# Replacements in a minibinder against an Hsp20/alpha crystallin family protein

The target was an Hsp20/alpha crystallin family protein from a Planctomycetota bacterium.

Target sequence: MEVGPKRATFRGRSMHRLSLAGSHEDLGHLARHMSSLMQRVLHSGFSPAGRSSDWTPAVDVSEAADRYEIVVELAGVRREDIQVFTENHFLSVAGRRGDPTCPDKMCVHQMEIEQGRFCRRLRLPDDADEAGVEARQRDGLLTITIPKRAAPPREDRP

Starting binder sequence: MLRRFRVYVHLPAPEDDPDALNVVVGDILAVDADDVSDAELLRRLNRAARRRFGNPRARVIYAELVQ

Here is the predicted structure of the unmutated complex.
Amino acid sequence: MEVGPKRATFRGRSMHRLSLAGSHEDLGHLARHMSSLMQRVLHSGFSPAGRSSDWTPAVDVSEAADRYEIVVELAGVRREDIQVFTENHFLSVAGRRGDPTCPDKMCVHQMEIEQGRFCRRLRLPDDADEAGVEARQRDGLLTITIPKRAAPPREDRP
Amino acid sequence: MLRRFRVYVHLPAPEDDPDALNVVVGDILAVDADDVSDAELLRRLNRAARRRFGNPRARVIYAELVQ
């Protein structure tokens, strides 16, 4: 039976507790637990009772000779609230942006900054080497670099 | 005999870079998995992941046999 009540206070630690839990029939038991967690992370499965939809951060993708660079606009998002994940030619960025306003405000006069959970998913080119993915955050920008796979074209001359 | 596994690998940020983030990477790793316990299999997958990513702190958090 899948018991999925929200355990809001301890969800941050559940992934490590599932890495070795209940291995049975090879690693099938672990796979089911991890797949459920990853689906929730990637598709805002933490709580369907949150706001109606995830917002999608703005993204620029550029290409250098030896790498791809992906820049995600995430002003005000704390590093611990960002998850960067690659799988099967996809890069996913998910997390949340906190709401600094107090819950007892009298009224709202203007509200344009997206808050709450976010998710962005991008298909990577086939020559992206996902093993080399790195992510850095500075000045409200998340920069993800993914090197291109090794072998340059069959050119005998530099 | 080498067996192939789909894995998700947690790659902690470099300790000397305060701007870096942890990432999770899905990949395929091959290890000798004949007649080994689950604990030994995970140990072999972690060793392969650490070698593949050049990160001694890499840790496999999910593995599934592919064939």

All structures, and all judgments of whether binding rose, fell or held, were computed rather than measured.

## Mutant 1: F5L + A63K

F5L + A63K in the binder was predicted to have a neutral influence on binding. Neither strand position touched the target steadily, before or after. The binder shifted and its L42 left target L20, at no evident cost. The starting sequence remained the working design, the best so far and the basis for the next mutant.

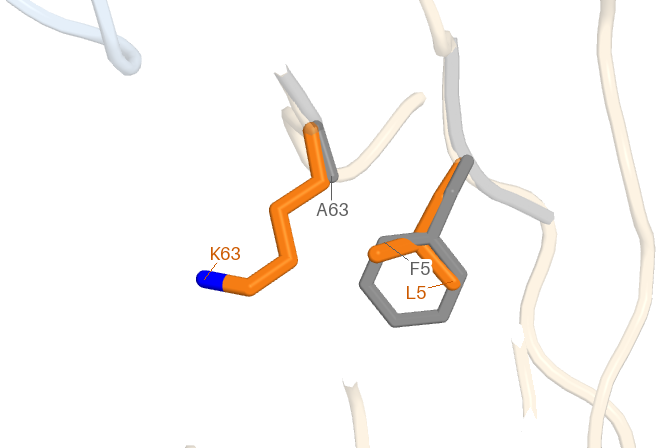
F5L + A63K, with old side chains in gray overlaid on the new pose and new ones in orange; target residues, blue elsewhere, are too distant to appear. These views use one predicted model apiece and draw its polar contacts as dashes; only those that persist from model to model count as bonds in the text.

## Mutant 2: L21S

The L21S mutant, modelled with the target, was seemingly a far weaker binder and was discarded. Binder L21, in a loop, had nestled among target R79, I82, A135, R136, Q137 and L142, with a backbone hydrogen bond to A135. With serine, the binder could not be placed reliably. A small polar side chain probably left this pocket unfilled.

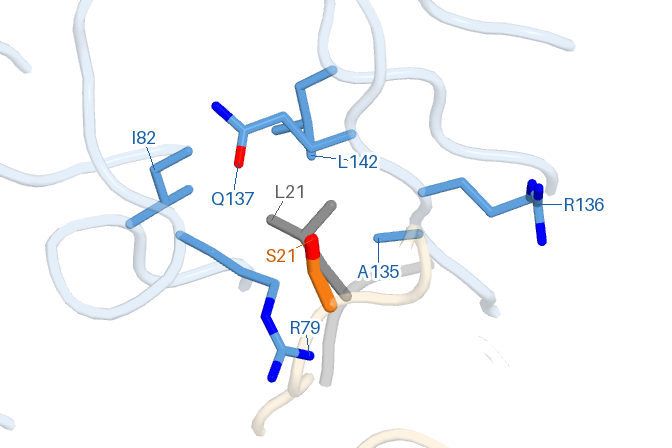
L21S beside target R79, I82, A135, R136, Q137 and L142.

## Mutant 3: L45F + I61V

In the model, L45F + I61V left the binder no better or worse at binding. Binder helix position 45, previously without a steady contact, reached target L18, while strand position 61 traded target M34 for A31. The pose moved, and binder A33 met target F10. These contacts brought no net gain, and neither replacement was kept.

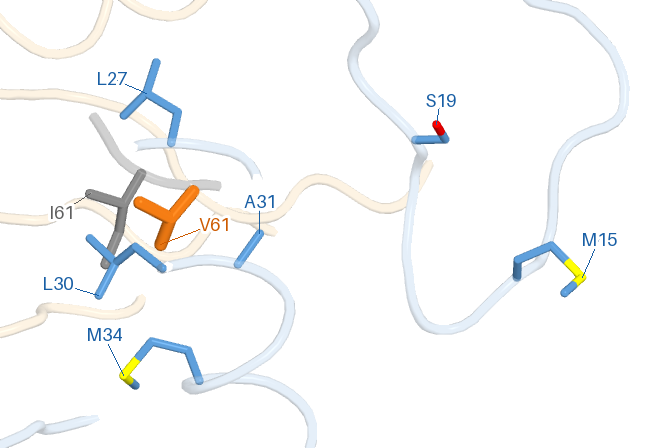
I61V near target L27, L30, A31 and M34.

## Mutant 4: A20T + A63P

As for A20T + A63P, the binder was predicted to hold the target more loosely, and the pair was dropped. Binder loop residue A20 had only grazed the target, whereas threonine hydrogen-bonded to target R136. In a shifted pose, binder P63 lay against target L20, and binder Y62 engaged target A31 and S35. These gains did not explain the decline. Proline lacks an amide hydrogen and may have disturbed its strand, but its effect was not isolated.

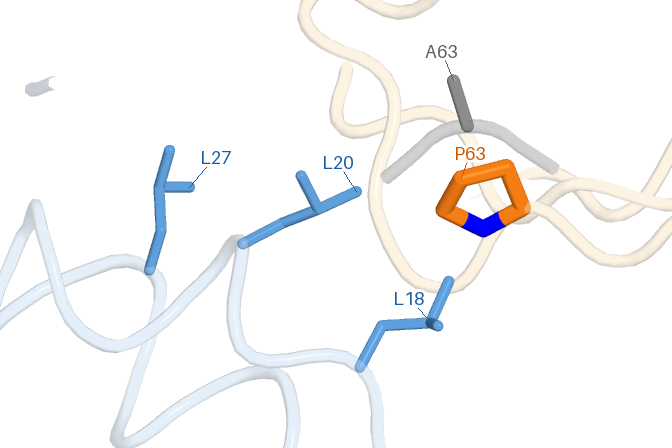
A63P near target L18, L20 and L27.

## Mutant 5: G26L + L41A

The main point about G26L + L41A was that it weakened the computed interaction. Binder strand position 26 kept its backbone bond to target T86, and the leucine added contacts with target M38 and E87. Binder helix position 41 newly touched target F10. However, as the pose changed, binder Y8 lost target E87 and moved toward M34 and S35, and binder I61 lost target M34. The leucine may have crowded Y8, or the alanine may have loosened the binder's core. Neither was retained.

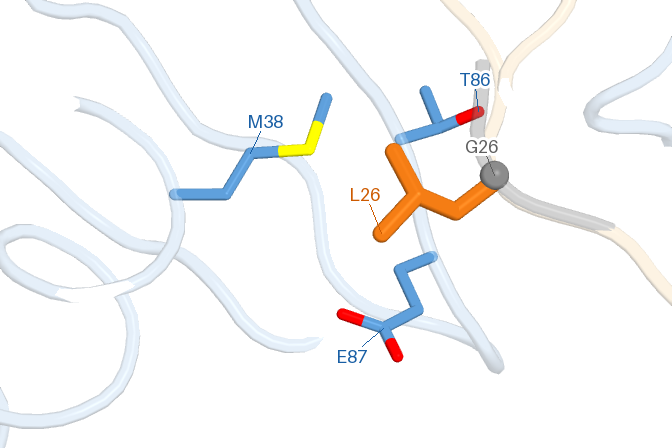
G26L beside target M38, T86 and E87, with the old binder overlaid on the new pose.

## Mutant 6: L21V + V24A

L21V + V24A, within the binding region, had a neutral predicted influence. Binder V21 kept all of leucine's partners except target I82, suggesting that a smaller hydrophobic residue sufficed where serine had not. Binder A24 gave up packing against target F85 but preserved the backbone bonds to target V84 and T86, which seemed to matter more. Binder Y8 also lost its hydrogen bond to target E87. The working design was unchanged.

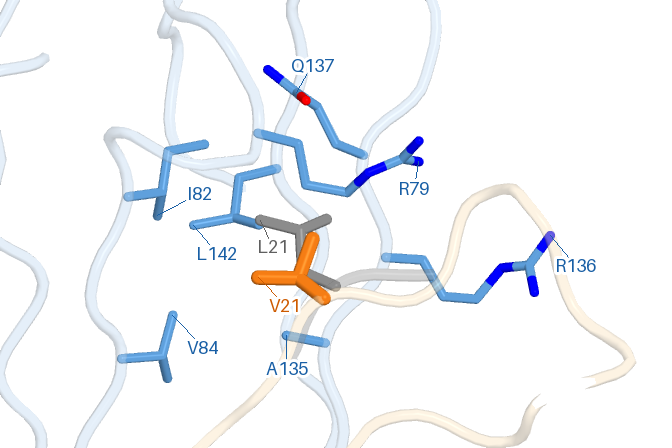
L21V among target R79, I82, A135, R136, Q137 and L142.

## Mutant 7: L21E

Modelled in the complex, L21E appeared to be a much weaker binder and was rejected. Leucine's pocket contacts gave way to an uncertain placement of the whole binder. Although target R79 and R136 bordered the site, target I82 and L142 probably made it too hydrophobic for a carboxylate, consistent with the serine and valine results.

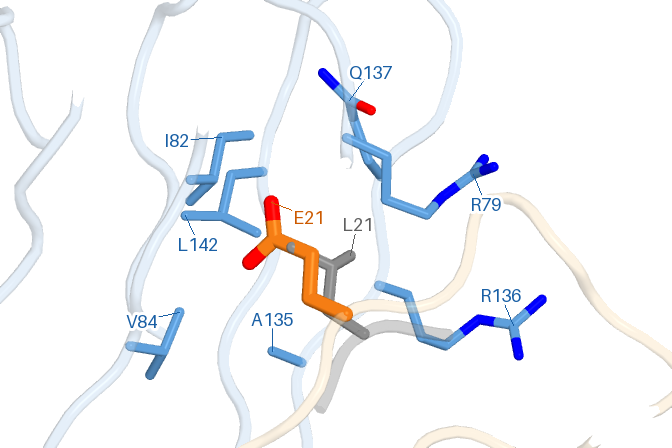
L21E overlaid on the earlier pose, near target R79, I82, R136 and L142.

## Mutant 8: V25L + D38Q

In the model, V25L + D38Q neither improved nor impaired binding. Binder strand residue V25 had brushed target T86, E130 and V133, and the longer leucine settled against T86, E130 and A131. With the pose adjusted, binder helix position 38 gained a contact with target L18. The extra packing offered no apparent advantage and was not carried forward.

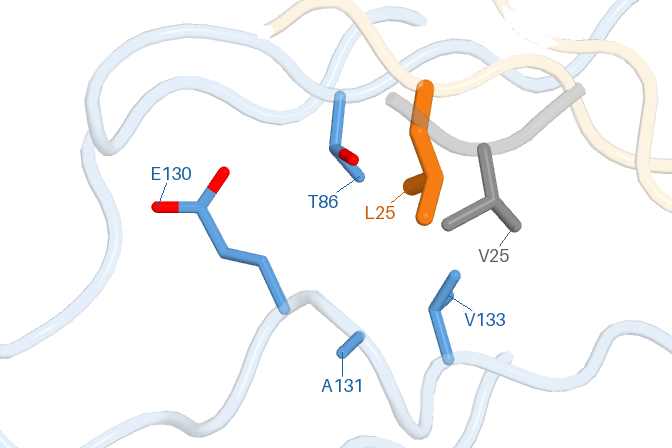
V25L near target T86, E130, A131 and V133.

## Mutant 9: L45E

With L45E, the binder was expected to grip the target more loosely, so the replacement was set aside. Neither side chain at this helix position made a steady target contact. In the altered pose, binder D27 reached target E87 and N88, and binder L42 reached target L27. The contacts gave no clear explanation, though a charge here may have disturbed hydrophobic packing that leucine and phenylalanine could both support.

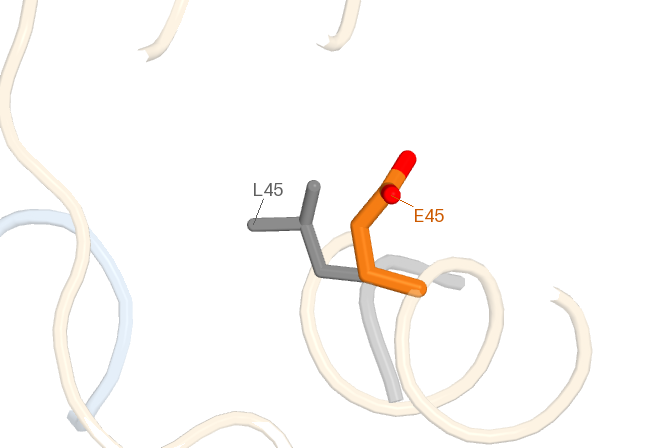
L45E, with the old binder overlaid on the new pose and no target residue close enough to show.

## Mutant 10: L65E

The notable feature of L65E was that it left the predicted interaction alone. This position in the binder's last strand had no lasting target contact as leucine or glutamate, which probably explained why the charge was tolerated. It was not adopted.

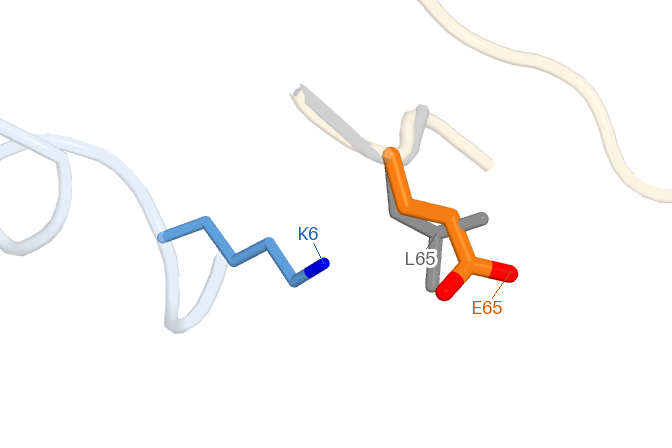
L65E near target K6, with the old binder overlaid on the new pose.

## Mutant 11: L42M + I61F

L42M + I61F, at the interface, was computed to be neutral for binding. The binder shifted, and its helix position 42 lost target L20, while F61 kept target M34 and added L18. Loss and gain may have offset each other, or both may have been minor. The working design stood.

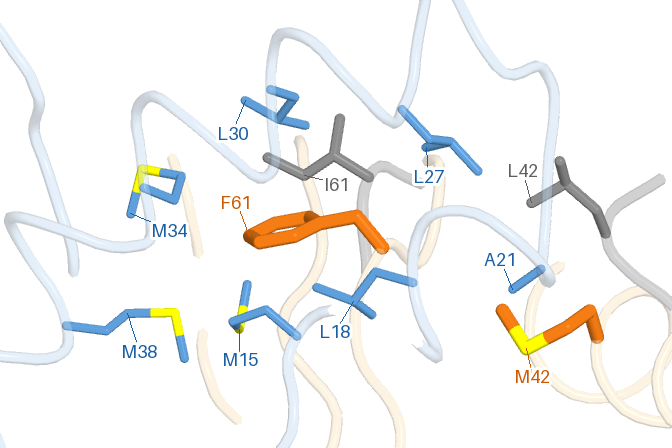
L42M + I61F near target L18, L27, L30, M34 and M38.

## Mutant 12: V23E

The modelled V23E mutant was seemingly a far poorer binder and was abandoned. Binder V23 had rested on target V84 and V133, next to the backbone bonds pairing the binder's second strand with the target. With glutamate, no dependable arrangement emerged, plausibly because burying a charge against these valines was too costly.

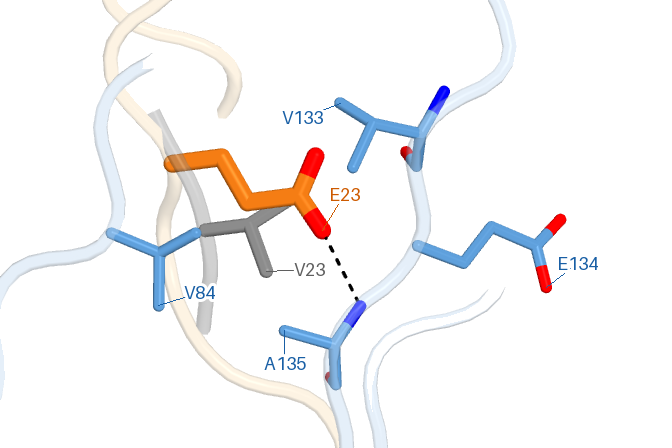
V23E beside target V84, V133, E134 and A135.

## Mutant 13: D38S

In the model, D38S left binding about where it was. The aspartate in the binder's helix had no persistent partner, and serine only skimmed target T9 and L18 after a change of pose. As with glutamine earlier, the position appeared permissive. Aspartate was retained.

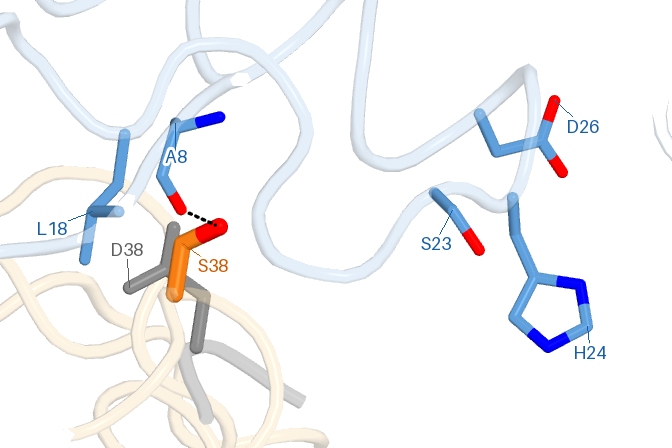
D38S near target A8, L18, S23, H24 and D26.

## Mutant 14: P18A + Y62H

As for P18A + Y62H, the binder was predicted to bind much like the working design, which stayed in place. Binder loop position 18 hydrogen-bonded to target R79 through its backbone, something alanine did as well as proline. Binder strand position 62 remained marginal, with tyrosine grazing target S35 and histidine grazing L18 and S35.

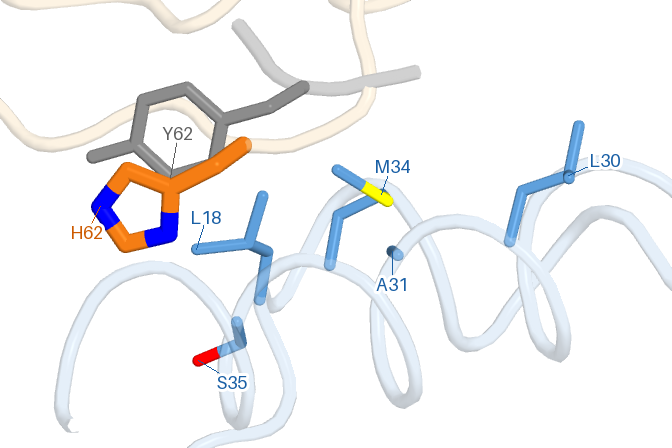
Y62H near target L18, M34 and S35.

## Mutant 15: V25E

The key finding for V25E was that it greatly weakened the predicted interaction, and it was not kept. Binder V25 had made only light contact, yet glutamate left the complex without a trustworthy pose. Because leucine had been tolerated, charge was a likelier cause than size: a carboxylate would have faced acidic target E130 and nonpolar V133.

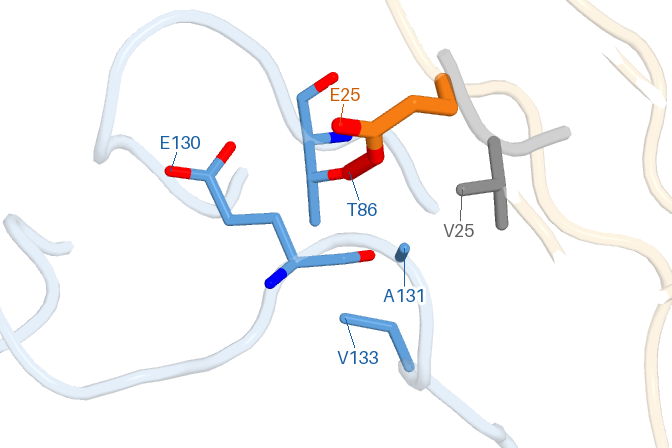
V25E near target T86, E130, A131 and V133.

## Mutant 16: L42Q + L45F

L42Q + L45F in the binder's helix was predicted to favor binding, and this mutant became the working design. Binder Q42 lay against target L20 as leucine had, while F45 gained target L18. The pose shifted, and binder A33 met target F10. Both new contacts had also appeared with the neutral L45F + I61V, so they did not explain the gain by themselves. Glutamine may have contributed, or valine may have masked a benefit earlier; neither replacement was tested alone.

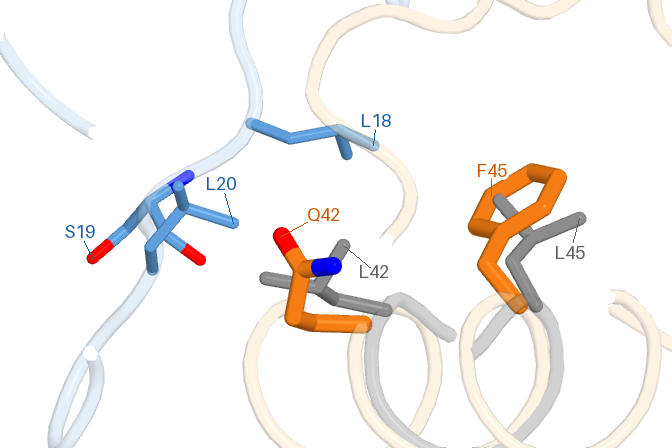
L42Q + L45F near target L18, S19 and L20, with the old binder overlaid on the new pose.

## Mutant 17: R6L + R59Q

The R6L + R59Q mutant, modelled with the target, seemed no different as a binder from the new working design and was not taken further. In the binder's first strand, position 6 exchanged a salt bridge with target E87 for a faint contact. In its last strand, Q59 stayed against target L27 and added a hydrogen bond to target H24. The salt bridge was either dispensable or compensated.

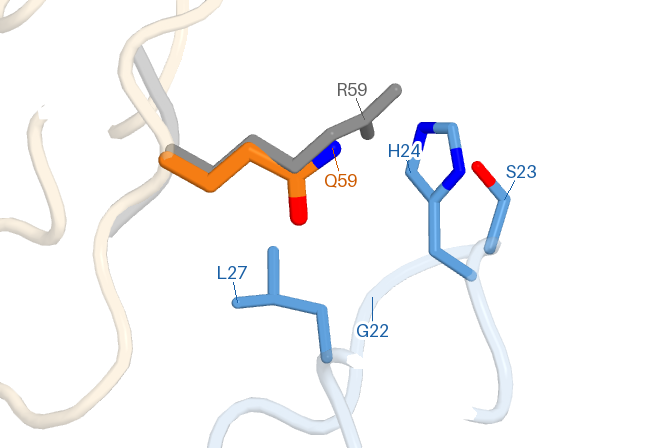
R59Q near target G22, S23, H24 and L27.

## Mutant 18: Y8W

In the model, Y8W made the binder better at binding the target and was carried forward. In the binder's first strand, tyrosine had packed against target M38 and E87 and hydrogen-bonded to E87. Tryptophan kept a hydrogen bond to E87 and spread across target M34, S35, M38 and F85. Its larger ring probably filled the space between target helix and strand more fully while still supplying a donor. Elsewhere, binder Q42 gained a hydrogen bond to the backbone of target L20, and binder A33 lost target F10.

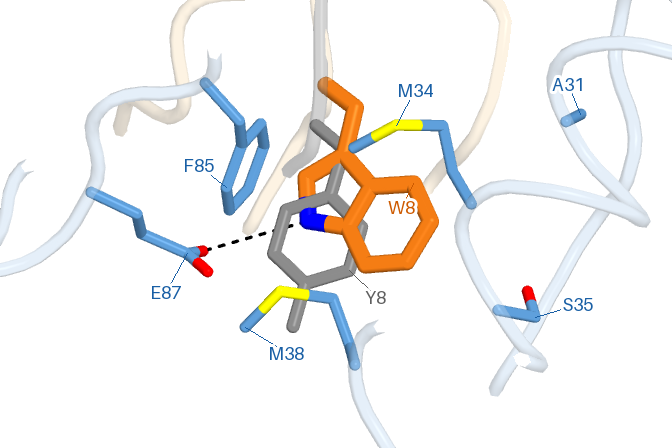
Y8W among target M34, S35, M38, F85 and E87.

## The final design

The best design carried Y8W + L42Q + L45F. Its predicted binding was far better than that of the starting sequence, and its interface was modelled with confidence.

Final binder sequence: MLRRFRVWVHLPAPEDDPDALNVVVGDILAVDADDVSDAELQRRFNRAARRRFGNPRARVIYAELVQ

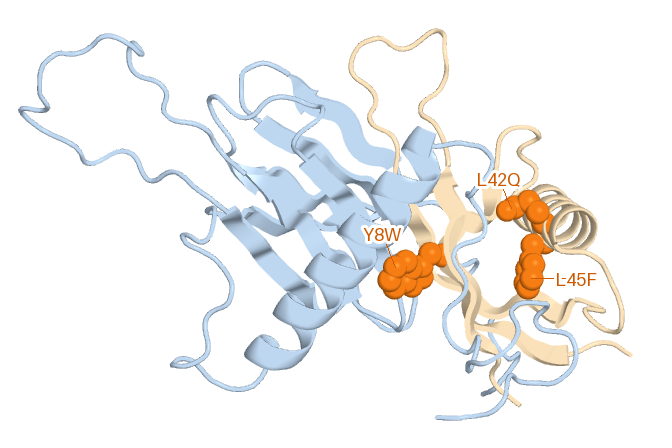
The final complex, with the target pale blue, the binder pale orange, and the Y8W, L42Q and L45F side chains as orange spheres.

## What the predictions favored

The predictions favored a binder strand paired through the backbone of positions 24 and 26 with target V84 and T86, supported by hydrophobic side chains. Binder position 21 called for leucine or valine in the pocket by target A135 and L142, position 23 suited valine against target V84 and V133, and position 25 accepted valine or leucine. Position 8 did best with a large aromatic donor, tryptophan, bridging target M34, M38, F85 and E87. Binder D17 and D19, never varied, supplied acidic partners for target R136 and R138.

On the other side of the final model, binder Q42 and F45, favored as a pair, met target L20, with the glutamine hydrogen-bonding to the backbone of target L20 and A21. Binder I61 and A63 formed backbone bonds with target L20 and L18, respectively, and I61 also packed against the target helix at L27, L30 and A31.

The predictions most strongly disfavored glutamate at binder positions 21, 23 or 25 and serine at 21. They also disfavored L45E and the pairs A20T + A63P and G26L + L41A. Binder positions 38 and 65 tolerated the polar replacements tried, and added contacts alone were no assurance of better predicted binding.